Student: What surface does this nanobody cover on its target, the ribonuclease P protein component from Flavobacteriales?

Target sequence: MSDNCFPKEEKLISRKQIRYLFSEGKRFYKHPINIIYCNSEVKLERGVQILIGASKKRFKKAYQRNKIKRLLREAYRLERKKFHEKSPPLYIGFLYANNKIESLDFLRIVIKEALNIISQEIKS

Starting nanobody: EVQLVESGGGLVQTGGSLRLSCTASGSISNFLFIGWYRQVPGTQYELVAGINFFDLIVYEDSVKGRFTISRDNAKNTLYLQMNSLKPEDTGMYYCAGLLEGESDLSWGQGTQVTVSS

Predicted complex (target, then binder):
């Protein structure tokens, strides 16, 4: 699965947007992923933009970091459909916090649970 | 449990400088975000400067160009160099961050900065 399968519109790539996410975002942890999320600062924007990260401290080789990032993107892509149908504009960061690269199936479960938590929090 | 301990606060004249230090009991590189917050009595805490997981640095607009945040991972220490201080910079300064695997920010006890006119 390559980055070409992940739509440009769903990537959170602006330094301004990333700063906003870290300063204003709500946070929780679902092992092995730290999740940060907030409403998008662009008032009329529709959809969800995500940021995926892997620690240089935990993964010293770039290919390792790229592998976990690819797995997380794929897990999100596979689980996002129902979430996107009901979601307001959001920024979400998925920040991997484990030394071990988990399987796609495991990460899908974690991502699904994280999206459910976010859905409940934004409805209240 | 990671503890954050601030030092370097004090009384300084307008235009002066202070350097705040924040030492962590554990590895500072395990923070997804770590920064300096300040509070003027009767107000909410505001982020003054921070370093995130991607080494991106953010500053509050009013301190940009005057304050410099840095960290030394080997010493587990976060710094805030504060130059050209103004009376408006007076407040309690806290080191705080989101530790990897946690849901809430970890906070230090704070260090007072007072800028006299």
């Amino acid at each position: 699965m390559s980055d070409n399968c992940f739509p440009k519109e769903e990537k959170l790539i602006s330094r301004k947007q990333i700063r906003y996410l870290f300063s204003e975002g709500k946070r929780f942890y679902k092992h092995p992923i730290n999740i940060i999320y907030c409403n998008s600062e662009v008032k009329l924007e529709r959809g969800v933009q995500i940021l995926i990260g892997a620690s240089k401290k935990r993964f010293k080789k770039a290919y390792q970091r790229n592998k976990i990032k690819r797995l997380l993107r794929e897990a999100y892509r596979l689980e996002r459909k129902k979430f996107h149908e009901k979601s307001p504009p959001l920024y979400i960061g998925f920040l991997y916090a484990n030394n071990k690269i988990e399987s796609l199936d495991f990460l899908r479960i974690v991502i699904k649970e994280a999206l459910n938590i976010i859905s409940q929090e934004i409805k209240s | 449990e990671v503890q954050l301990v601030e030092s370097g606060g004090g009384l300084v004249q307008t235009g002066g400088s202070l350097r705040l230090s924040c030492t962590a009991s554990g590895s500072i590189s395990n923070f997804l975000f770590i920064g300096w917050y300040r509070q003027v009595p009767g107000t909410q805490y505001e982020l003054v400067a921070g370093i995130n997981f991607f080494d991106l640095i953010v500053y509050e607009d009013s301190v940009k160009g005057r304050f410099t945040i840095s960290r030394d991972n080997a010493k587990n220490t976060l710094y805030l160099q504060m130059n050209s201080l103004k009376p408006e910079d007076t407040g309690m300064y806290y080191c705080a961050g989101l530790l990897e695997g946690e849901s809430d920010l970890s906070w230090g006890q704070g260090t007072q900065v007072t800028v006299s006119s």

Tutor: It covers a helix, the neighboring strands and a basic loop, though the starting design has no reliable pose. All structures and binding effects here are computed, not measured. Numbering is sequential along each chain, rather than by an antibody scheme.

Student: What do L to F at position 32 in CDR1 and E to Q at 102 in CDR3 do?

Tutor: Predicted affinity rises, and this variant becomes the current lead. A defined pose appears, with binder F32 against target N34, L95 and A97, and binder Q102 making a backbone hydrogen bond with N34. The ring plausibly fills a partly nonpolar patch, but neither substitution is isolated.

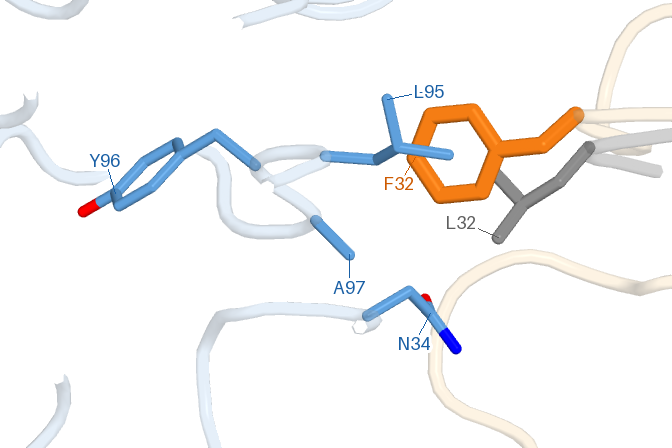
L to F at position 32 beside target N34, L95, Y96 and A97, with the old side chain gray, the new one orange and target residues blue. Dashes in these pictures mark polar contacts in a single prediction; the description keeps to bonds found in a majority of the models.

Student: And F to L at position 54 in CDR2, with E to D at 100 in CDR3?

Tutor: That variant scores far below the current lead, with no dependable pose. In the lead, binder F54 rests on target L51, while E100 hydrogen-bonds to target S55 and forms a salt bridge with R58. Aspartate keeps the charge but may lack the reach.

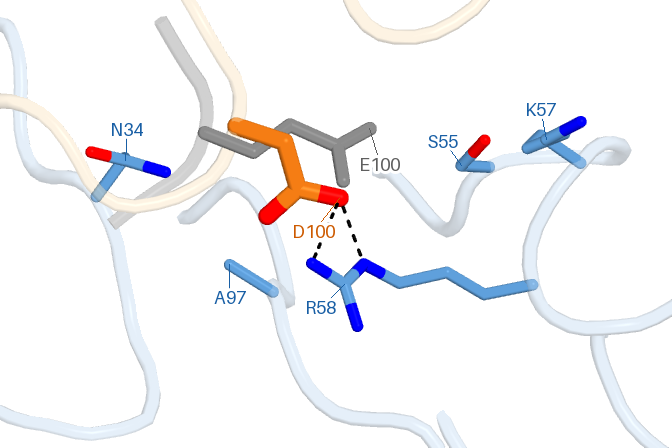
E to D at position 100, near target S55, K57 and R58.

Student: How about F to G at position 54, with G to L at 101 in CDR3?

Tutor: The pair is expected to reduce affinity sharply, and the pose becomes uncertain. Besides removing the ring on target L51, it replaces binder G101, whose backbone hydrogen-bonds to target N34. Glycine permits backbone angles that leucine disfavors, which could matter here.

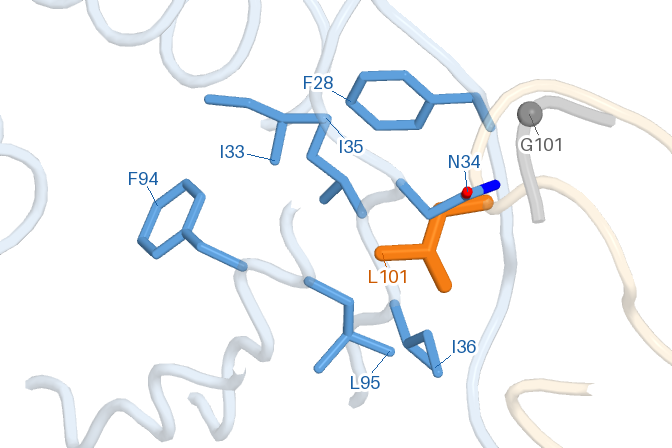
G to L at position 101, overlaid on the earlier pose near target F28, N34 and I36.

Student: What about F to A at position 33 in CDR1, L to S at 99, E to D at 100 and G to T at 101?

Tutor: Together they underperform in silico. The pose shifts, and binder residue 33 moves from target F22 to L21. Binder S99 and T101 have no stable contacts, D100 only grazes target N34, and Q102 loses its bond there. A new hydrogen bond from binder N30 to target S55 apparently cannot offset CDR3's lost anchors.

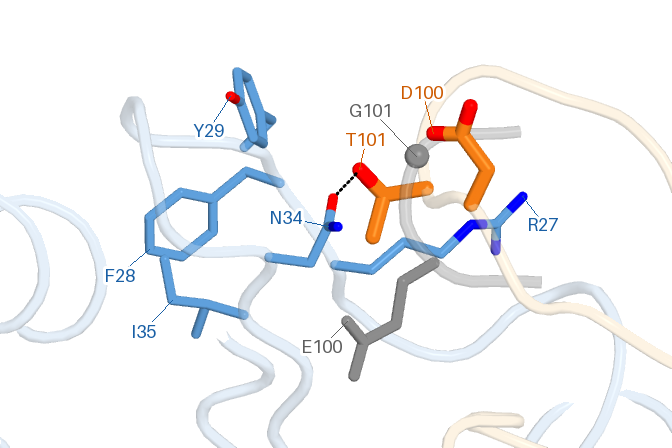
E to D at position 100 and G to T at 101, with the old binder overlaid on the new pose near target F28, Y29 and N34.

Student: And F to I at position 54, with G to L at 101?

Tutor: Predicted affinity falls steeply, and no trustworthy pose remains. Isoleucine keeps position 54 nonpolar, as might suit target L51, yet the result matches the glycine version. Suspicion falls on the shared L101, without proof.

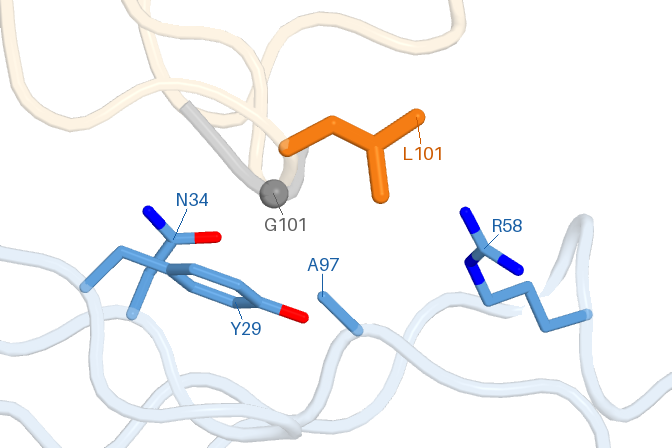
G to L at position 101, superimposed on the earlier pose near target Y29, N34 and R58.

Student: What happens with F to E at position 32, F to W at 33, N to Y at 52 in CDR2 and G to D at 101?

Tutor: The set is computed to be strongly unfavorable, leaving the pose unresolved. It puts charge where binder F32 meets target L95 and A97, enlarges both residues touching target F22, and replaces G101. Any of these could be responsible.

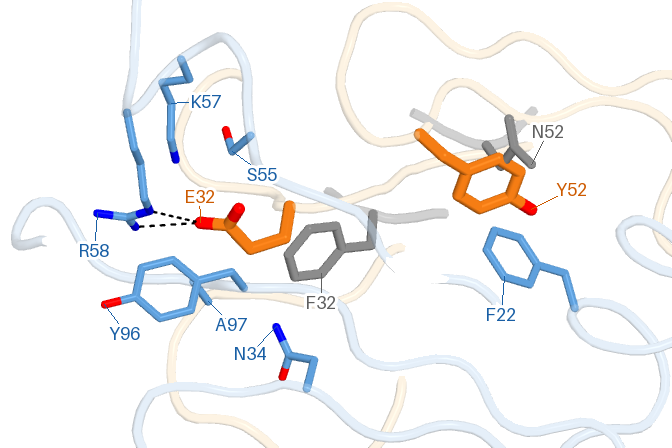
F to E at position 32 and N to Y at 52, with target F22, N34 and A97.

Student: And F to S at position 33 alone?

Tutor: It outperforms the current lead by a wide margin in silico and replaces it. Serine still touches target F22, and binder F54 now does too. Binder F53 trades target L95 for S55, and binder S103 gains target F28. A smaller side chain probably lets the surrounding loops settle around F22.

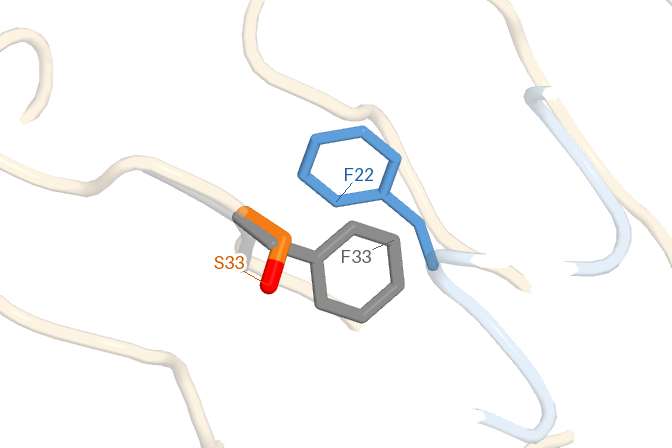
F to S at position 33, beside target F22.

Student: What of N to I at position 52, with S to E at 103 in CDR3?

Tutor: These are expected to enhance affinity, and both carry forward. Binder I52 reaches target I18 as well as F22, a sensible nonpolar match. Binder E103 stays on target F28 but loses serine's hydrogen bond to the Y29 backbone. The pose also shifts, adding hydrogen bonds from binder N30 to target K57 and from framework Y37 to the target F22 backbone, so credit is hard to assign.

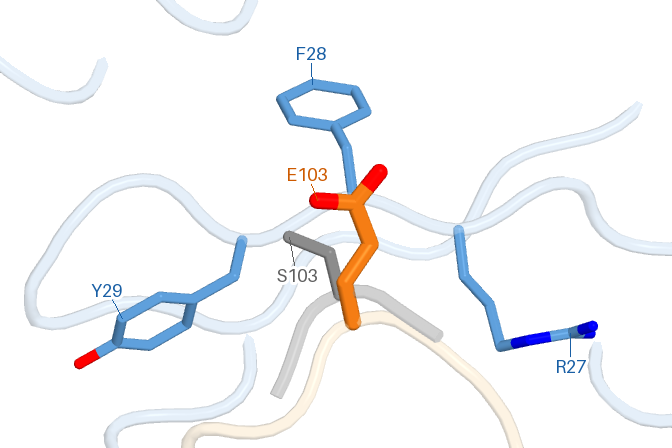
S to E at position 103, near target R27, F28 and Y29.

Student: How do N to S at position 30 in CDR1 and F to V at 53 in CDR2 fare?

Tutor: Predicted affinity is about unchanged, so the current lead stays. Serine preserves the hydrogen bond to target K57. Binder F53 lies across target L51, G53 and L95, whereas valine retains only G53.

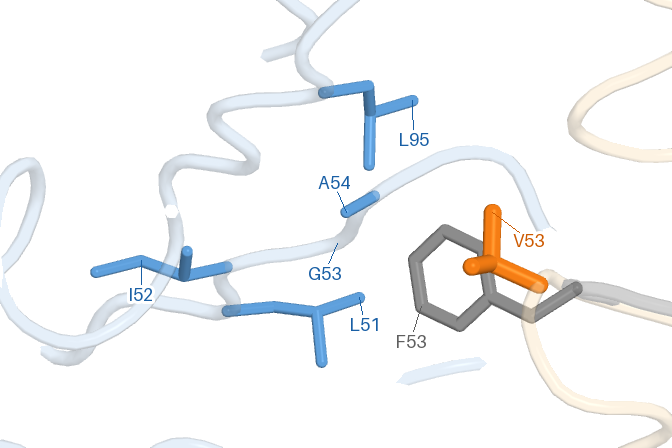
F to V at position 53, near target L51, G53 and L95.

Student: And F to V at position 53 by itself?

Tutor: It scores level with the current lead, which is retained. Valine merely brushes target G53 and L95, suggesting that the ring's broader contact is dispensable.

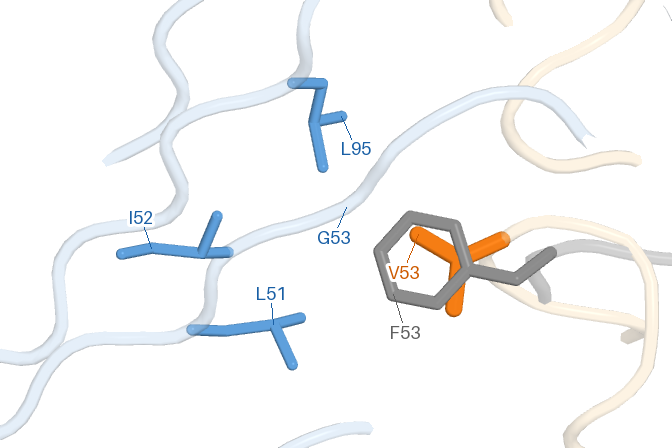
F to V at position 53 alone, with target L51, G53 and L95.

Student: What about I to L at position 57 and V to S at 58 in CDR2, plus E to Y at 100 and G to N at 101?

Tutor: Predicted affinity falls a long way, and the pose is no longer credible. In the lead, binder I57 makes a backbone hydrogen bond with target R15, and V58 lies against R15 and R19. Tyrosine also cannot reproduce E100's salt bridge with target R58, and G101 is gone. With both loops altered, the cause stays open.

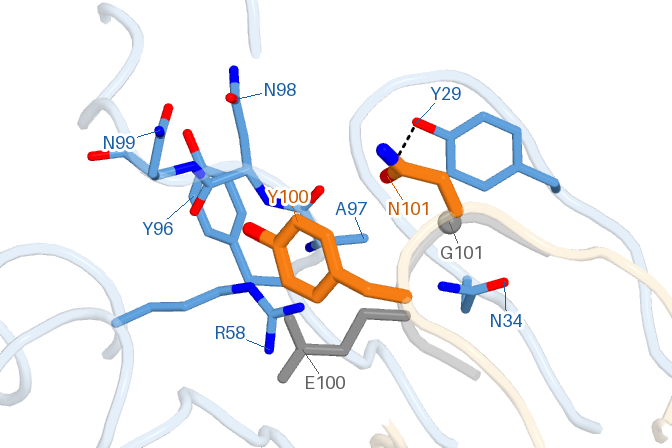
E to Y at position 100 and G to N at 101, near target N34, R58 and A97.

Student: And L to N at position 98 in CDR3?

Tutor: This substitution is computed to be unfavorable. Leucine leans on target R27, while asparagine only skims R27 and N34. Binder F32 also loses target Y96 and A97, and binder I52 loses target I18. Leucine's nonpolar bulk may help seat the neighboring loops.

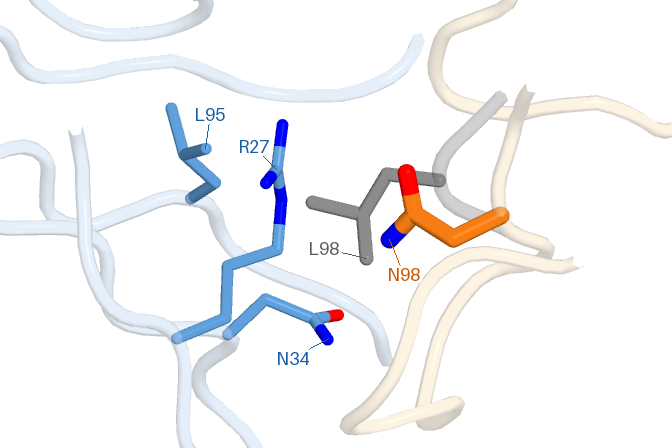
L to N at position 98, near target R27, N34 and L95.

Student: What comes of N to S at position 30, F to G at 54, E to S at 103 and L to Y at 105 in CDR3?

Tutor: The variant scores above the current lead and takes its place. Binder Y105 keeps leucine's contact with target R27 and adds a hydrogen bond to the F22 backbone, while binder D104 gains a salt bridge with R27. Binder S30 still bonds to target K57, G54 gives up target K56, and S103 contacts the target only faintly. The new polar bonds may explain the gain, though nothing isolates them. Evidently position 54 can do without a ring here.

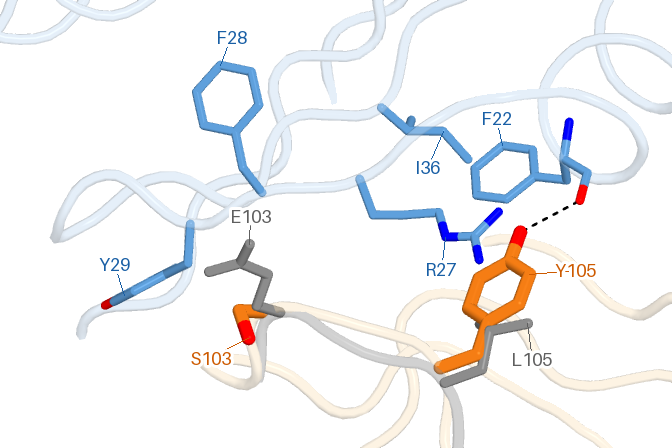
E to S at position 103 and L to Y at 105, near target F22, R27 and F28.

Student: And Y to D at position 59 in CDR2?

Tutor: It is computed to be roughly neutral and is not kept. Both side chains hardly reach target R19, so the added charge seems to find no close partner.

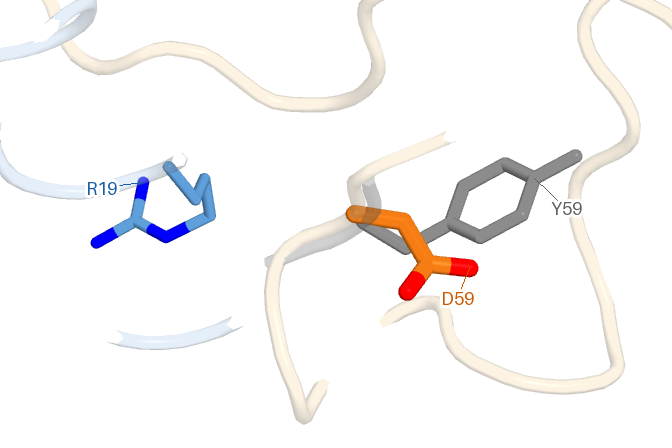
Y to D at position 59, near target R19.

Student: What about S to W at position 33, with I to W at 52?

Tutor: The pair underperforms the current lead in silico. Both rings touch target F22, and binder W52 exchanges target I18 for L51 and L95. Framework D61 gains a salt bridge with target R19, but framework L47 loses its contact with F22 and its backbone hydrogen bonds with R19 and S23. The extra bulk may push the framework off the helix.

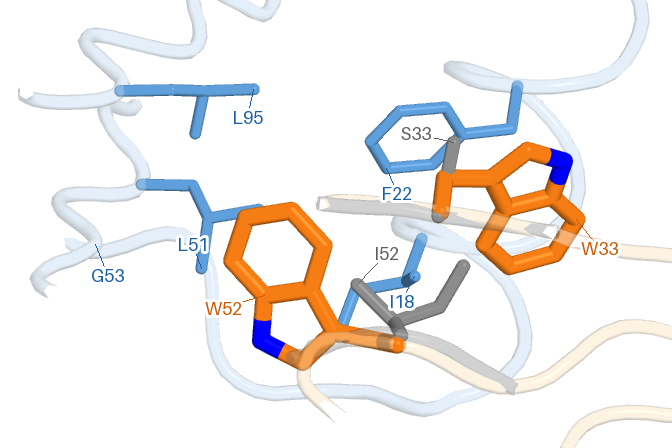
S to W at position 33 and I to W at 52, near target I18, F22 and L95.

Student: Which design is best overall?

Tutor: The one carrying S30, F32, S33, I52, G54, Q102 and Y105. It has a confidently modelled interface and scores far above the start.

Final sequence: EVQLVESGGGLVQTGGSLRLSCTASGSISSFFSIGWYRQVPGTQYELVAGIIFGDLIVYEDSVKGRFTISRDNAKNTLYLQMNSLKPEDTGMYYCAGLLEGQSDYSWGQGTQVTVSS

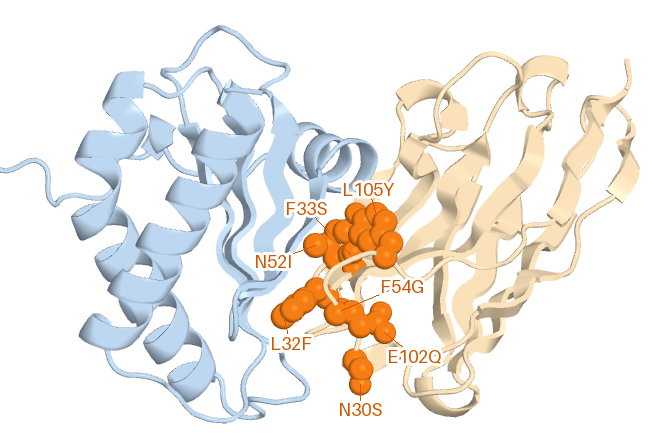
The final complex, with the target pale blue, the binder pale orange and side chains that differ from the start as orange spheres.

Student: So what does this target want from a binder?

Tutor: Around target F22 and I18, the predictions favor a small residue at binder position 33, where serine has the clearest support, and a medium nonpolar one at 52. Binder L47, Y37 and Y105 add hydrogen bonds along that helix. On the strands, they favor an aromatic at binder 32 over target L95, leucine at 98, and backbone bonds from binder G101 and Q102 to target N34. The basic rim pairs with binder acids: E100 with target R58, D104 with R27, D55 with K56 and D61 with K16.

Binder positions 30, 53, 54 and 59 look more forgiving. The predictions argue against asparagine at 98, paired tryptophans at 33 and 52, and replacing E100 or G101, although those last two only ever change alongside other residues.